An antibody Fv against ferrous iron transport protein A

The target was ferrous iron transport protein A from Flavobacteriales, a small protein associated with bacterial iron uptake.

Target sequence: MTTLLDLEIEKKAIILEVLPSPLSAKMAEMGIIEGEELSLTFKAPFGDPIAIEMNGSLLSLRKNEASLVKIQLI

The site included a loop from A44 to P49 with F46 in its middle, strand residues F42, K43 and L58 to L61, a helix bearing K26, M27 and M30, and a polar stretch from R62 to E65.

Starting Fv: VH: QVQLQESGPGLVKPSETLSLTCTVSGGSISDYVWTWIRQPPGKGLEWIGYINYSGLTYYNPSLKSRVTISVDTSKSQFSLKLSSVTAADTAVYYCATPQVTHGGMIPRKFVWGHGTTVTVSS VL: DIQMTQSPSSVSASVGDRVTITCRASQGIYKNVAWYQQKPGKAPKLLIYAASILQSGVPSRFSGSGSGTDFTLTISSLQPEDFATYYCQQSLEDSQTFGQGTKVEIK

The predicted pose of the binder on its target:
Amino acid sequence: MTTLLDLEIEKKAIILEVLPSPLSAKMAEMGIIEGEELSLTFKAPFGDPIAIEMNGSLLSLRKNEASLVKIQLI
Amino acid sequence: QVQLQESGPGLVKPSETLSLTCTVSGGSISDYVWTWIRQPPGKGLEWIGYINYSGLTYYNPSLKSRVTISVDTSKSQFSLKLSSVTAADTAVYYCATPQVTHGGMIPRKFVWGHGTTVTVSS
Amino acid sequence: DIQMTQSPSSVSASVGDRVTITCRASQGIYKNVAWYQQKPGKAPKLLIYAASILQSGVPSRFSGSGSGTDFTLTISSLQPEDFATYYCQQSLEDSQTFGQGTKVEIK
């Protein structure tokens, strides 16, 4: 299963689903939902959190949040 | 605001284990990545390793066989153990963490402790 | 491991000068570079992350640029308080590495 945690820097992906968790509603409020495109832009010092670009905005995610986002490379 | 303070013995004998604790105040220890960095006298910064919020550890390959980093969430502390020390391990030791903003803003702070000097000598 | 090589090893400059420090990665790291300032007897202070994003509370005379393997820290108008050693750090890999440092001395 390929998740956002597996995405390489500057690669783009489309979200297939966000796996159910206590974090799902928060992720949806940030616009992290099925069908959206994103790219991974950089990693913070020491590798966590990661930064994604989505609809022109930068968002930071912890690795445990990123592991909930199922993706397909595009 | 997160504040970090290193503590431990300032003098350690050769072949013994160096043991340091970083005490965290002003934030939750489970929210951050926790890092040890050292600086030998007159030299540059050397990354030792870090532990993330899930308990996974990552170590400098040159130190990996001698290093253990661990977290005690109930005491708001994380620790460094470095075994079989020599004079080359004499340094100022820092704990550090990026402070992470969830869900929107890029991390705004990187917090360092004040540093503690450890001398390895007979 | 990704090696970070800084140049120059030291620089001497006057107040008001533009100072440029470079850092080269041994392989492409995109924009995964941080810059730190360290004054004698003090812990390092994060200045810039993601190659060019200024950390909160850092004066705007500091800027960063670069992508791939070549990165630059610039102080546009050197101030007396900028006497310090500066380090770059790669953040692409979990095994973190620092450059060897650049000492900036004020004449």

Binder residues are labelled VH or VL and numbered sequentially along each chain; unlabelled residues belong to the target. All structures and outcomes here were computed, and none was confirmed by experiment. Each candidate was compared with the parent, the best design up to that point.

The first candidate, VH P98Q/V100S in CDR-H3, was predicted to be tolerated, ranking about level with the parent. The proline had only grazed the target, whereas glutamine packed against F46 and hydrogen-bonded to the F46 and D48 backbone. Serine traded valine's contact with P49 for bonds to D48 and R62. VH W47 and VH Y50 lost F46, perhaps cancelling the gains, and the starting design stayed.

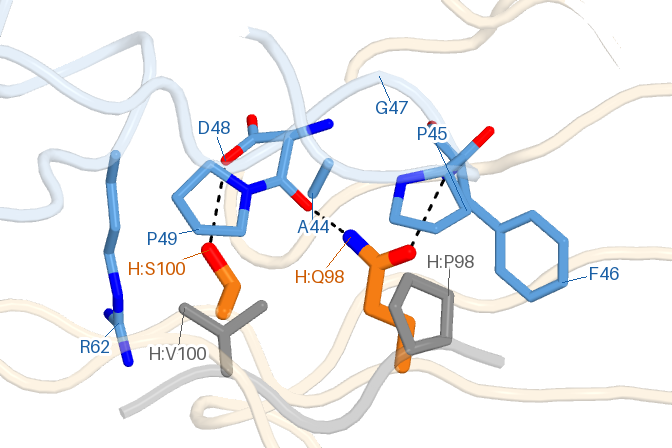
VH P98Q/V100S beside F46, D48, P49 and R62, with old side chains gray, new ones orange and target residues blue. In every panel, a dashed line is a polar contact in that particular model; the discussion ignores those that don't recur across predictions.

With VH P98Q/G103I/M105P, predicted affinity rose. Glycine had offered only a backbone bond to S60. Isoleucine settled among K26, M27, M30, I32 and L61, and its backbone bonded to E65. Proline kept methionine's backbone bond to S60, while glutamine again reached F46 and D48. Covering that largely hydrophobic patch was a plausible source of the gain, though no substitution was tested alone. This became the parent.

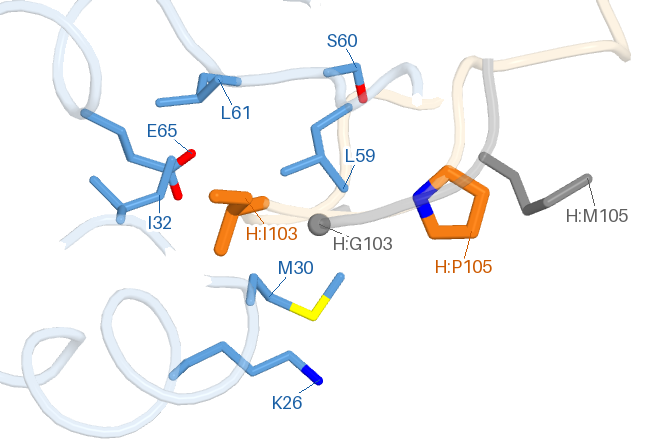
VH G103I/M105P with K26, M30, I32, S60, L61 and E65.

VH G104T/I106V with VL L92Y sent computed binding down. The shorter valine lost isoleucine's hold on F42 and L58, and threonine retained only part of glycine's backbone bonding to S60. Tyrosine added a contact with I9, apparently too little to compensate, so the parent stood.

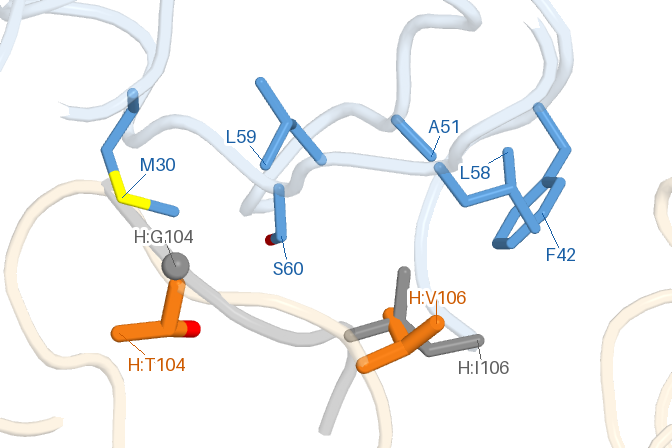
VH I106V/G104T near F42, L58 and S60.

Next, VH Q98M with VL N32W/A34F was predicted to be damaging. Methionine packed against A44, F46 and P49 but gave up the bond to D48. In CDR-L1, tryptophan reached I9 and T41 while losing asparagine's bond to the K43 backbone, and phenylalanine added F42 to alanine's contact with P45. The lost bonds may have mattered, but the added packing left the result hard to explain. The candidate was dropped.

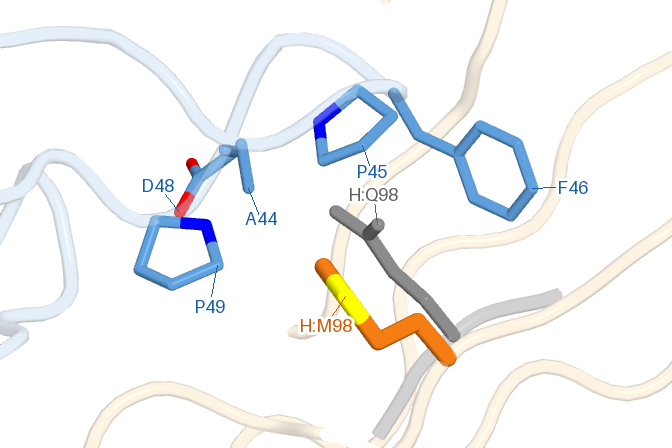
VH Q98M beside A44, P45, F46, D48 and P49.

Predicted affinity fell with VH I103T/P105K, and the parent remained. The complex could not be modelled reliably, so the new contacts were unknown. Small, polar threonine might have been a poor match for the patch isoleucine had covered, while lysine removed proline's restraint on the loop.

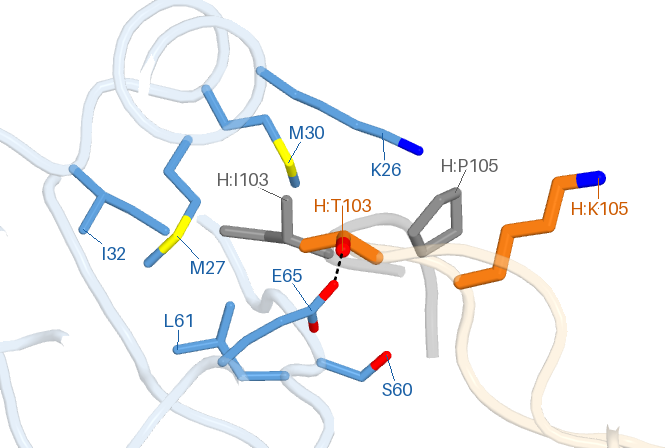
VH I103T/P105K with K26, M27, M30, I32, S60 and L61.

For VH Q98F/V100S with VL L92Y, computed binding went up. Phenylalanine left glutamine's partners, F46 and D48, to lie against A44 and P45, a fitting surface for a nonpolar ring. Serine kept the backbone bond to R62 but shed valine's packing, and tyrosine added I9 while preserving the backbone bond to K43. VH W47 also regained F46. The serine and tyrosine had appeared in candidates that brought no gain, hinting at the phenylalanine without isolating it. All three were carried forward.

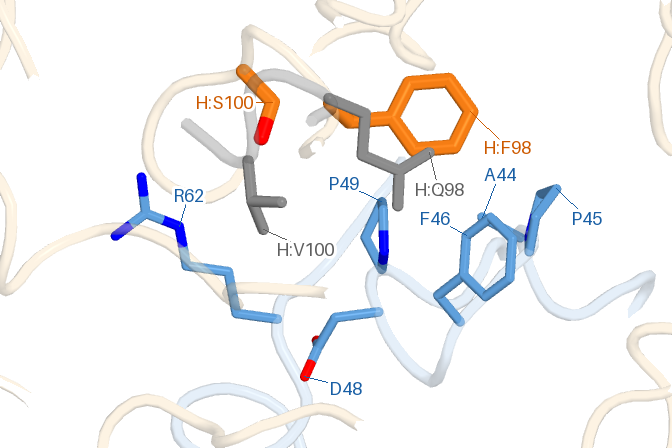
VH Q98F/V100S near A44, P45, F46, P49 and R62.

VH Y50F/Y53V with VL D94L made predicted affinity fall steeply, and no trustworthy pose emerged. In the parent, the CDR-H2 tyrosines had covered F46, G47, D48, R62 and N64, and the aspartate had formed a salt bridge with K63. Stripping polar groups from this charged edge could have been costly. The parent was kept.

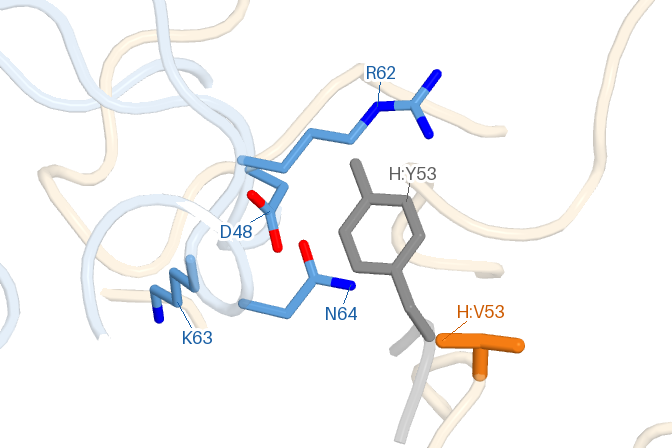
VH Y53V laid onto the parent's pose, with D48, R62, K63 and N64.

The combination of VH P107L and VL Y30K/S91V was predicted to be severely damaging and was discarded. Its placement was uncertain. The proline had rested on P49 and the tyrosine on I9 and E10, while the serine had bonded to the K43 backbone through a hydroxyl that valine lacks.

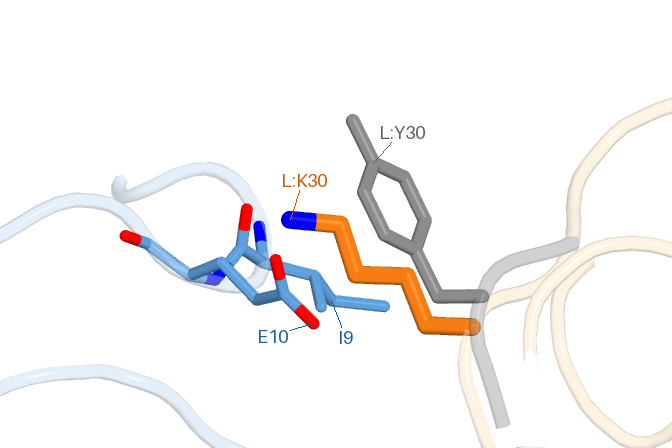
VL Y30K laid onto the parent's pose, beside I9 and E10.

Computed binding went far down with VH V33P/S54G and VL S91E, again without a dependable pose. Valine had packed against D48, and the VH serine had only brushed N64. Proline and glycine might have disturbed their loops, and glutamate put a charge where the VL serine had met the K43 backbone. The parent was unchanged.

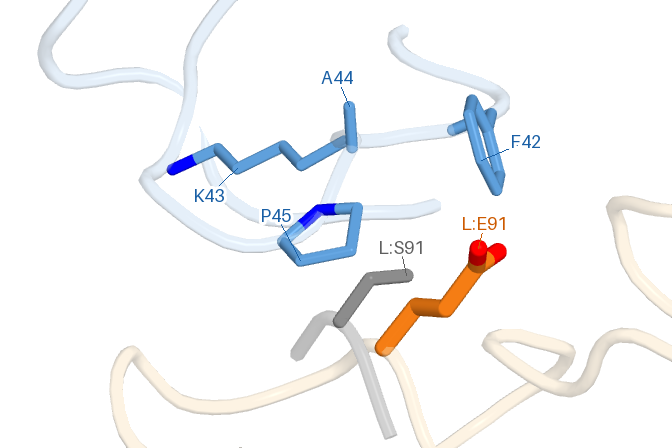
VL S91E with F42, K43, A44 and P45.

VH D31R/I103L with VL S91F brought a large fall in predicted affinity and was rejected. Arginine replaced the salt-bridge partner of R62 with a like charge, leucine reshaped the side chain facing M27 and M30, and phenylalanine removed the hydroxyl at K43. With no reliable structure, the blame could not be divided.

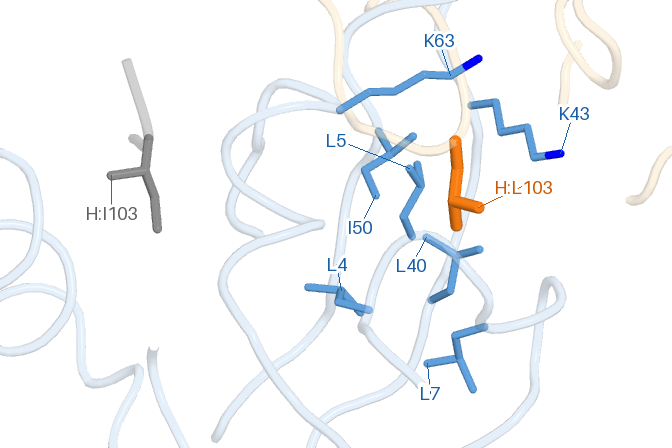
VH I103L laid onto the parent's pose, with target residues including L4, L5, L7, L40 and I50.

When VH D31G/Y53V was joined with VL S91D, computed binding dropped sharply and the parent stayed. This complex was also unresolved. Glycine could not make the salt bridge to R62, valine was much smaller than the ring spanning D48, R62 and N64, and aspartate introduced a charge near the K43 backbone.

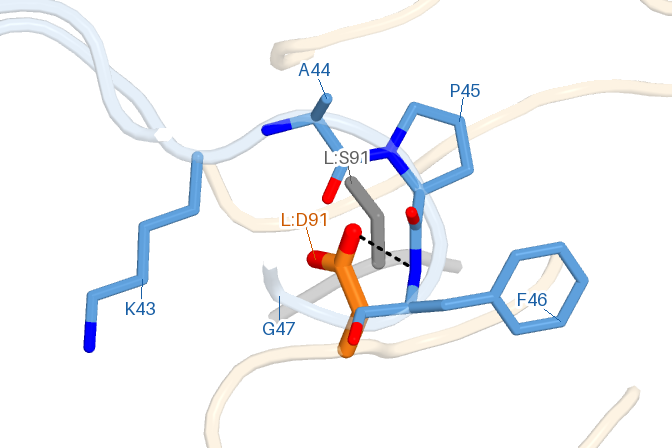
VL S91D beside K43, A44, P45 and F46.

VH I103G/P105I/I106L was predicted to be highly damaging. Back at glycine, VH 103 bonded to S60 but abandoned the whole patch from K26 to L61. The new isoleucine made a backbone bond to S60, which proline had barely reached, and leucine retained F42 and L58. The vacated patch seemed the likeliest cause, and the candidate was set aside.

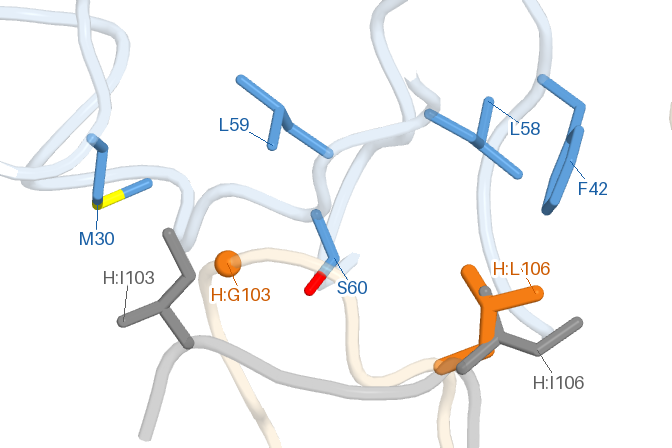
VH I103G/I106L, with the old binder laid onto the new pose, near M30, F42, L58 and S60.

Predicted affinity fell heavily for VH D31Q/F98L with VL S91Y, leaving the parent in place. Glutamine lost the salt bridge and scarcely reached R62, and leucine only skimmed A44 and P45, where phenylalanine had packed. Tyrosine kept a bond to K43 and added packing from K43 to P45, which apparently could not offset those losses.

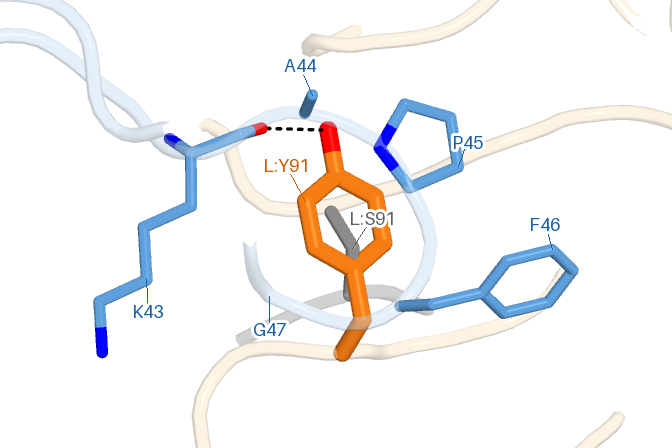
VL S91Y with K43, A44, P45 and F46.

VH F98I/G104T/I106V drove computed binding steeply down and was not kept. Isoleucine touched F46 instead of A44 and P45. Threonine preserved the bond to S60, and this time valine held F42 and L58, though it lost S60. Elsewhere, VH P107 left P49 and VL Q89 left F46, suggesting a subtly poorer fit around the target loop.

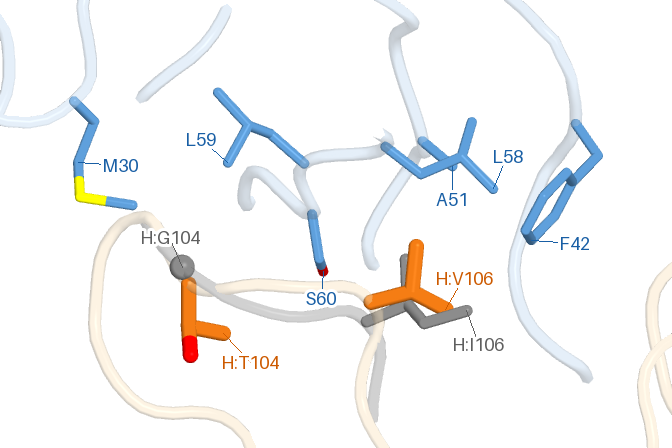
VH I106V/G104T with F42, L58, L59 and S60.

VH N52F with VL N32Q was predicted to be advantageous. The CDR-H2 asparagine had hardly reached D48, whereas phenylalanine lay against G47, D48 and K63. Glutamine kept the bond to the K43 backbone that tryptophan had lost, and its extra length added packing on I9, F42 and K43. These gains apparently outweighed a few lost CDR-H3 contacts with L23 and R62, and both substitutions were kept.

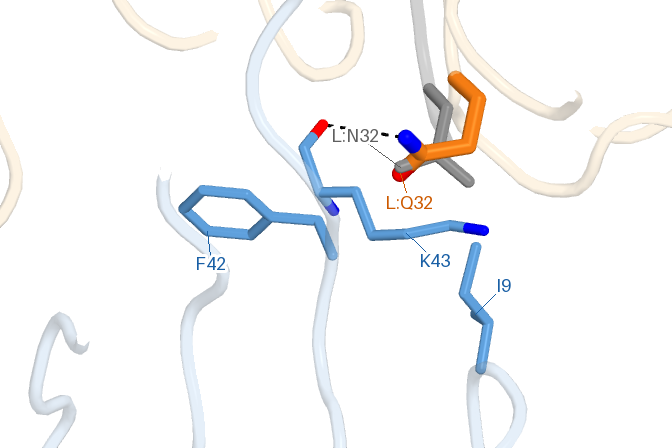
VL N32Q beside I9, F42 and K43.

That candidate was the best overall, with a confidently modelled interface and predicted binding far above the start. It carried VH N52F/P98F/V100S/G103I/M105P and VL N32Q/L92Y.

Final Fv: VH: QVQLQESGPGLVKPSETLSLTCTVSGGSISDYVWTWIRQPPGKGLEWIGYIFYSGLTYYNPSLKSRVTISVDTSKSQFSLKLSSVTAADTAVYYCATFQSTHIGPIPRKFVWGHGTTVTVSS VL: DIQMTQSPSSVSASVGDRVTITCRASQGIYKQVAWYQQKPGKAPKLLIYAASILQSGVPSRFSGSGSGTDFTLTISSLQPEDFATYYCQQSYEDSQTFGQGTKVEIK

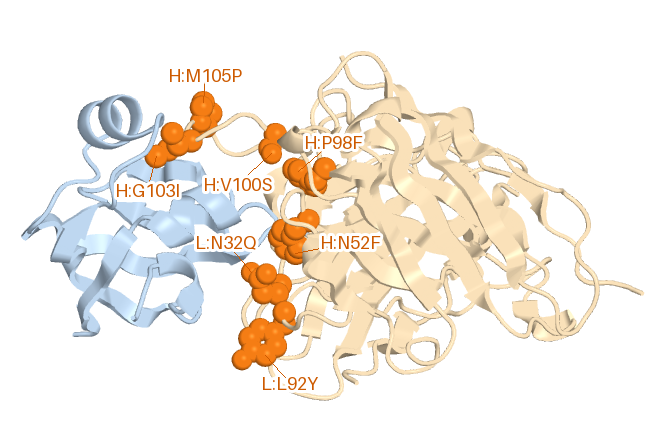
The final complex, with the target pale blue, the binder pale orange and side chains that differ from the start as orange spheres.

The predictions favored a binder that enclosed F46 between VH and VL and gave CDR-H3 well-fitted nonpolar side chains: isoleucine at VH 103 for the patch around M27 and M30, isoleucine at VH 106 for F42 and L58, and phenylalanine at VH 98 for P45. Around these, they favored aromatic rings at VH 52 and VH 53 along the charged edge, aspartate at VH 31 near R62, glycine at VH 104 against S60, glutamine at VL 32 for the K43 backbone, and tyrosines at VL 30 and VL 92 over I9.

They argued against shrinking VH 103, VH 106 or VH 53, removing the VH 31 charge, or replacing the small serine at VL 91. Because substitutions always came in groups, each preference remained an inference.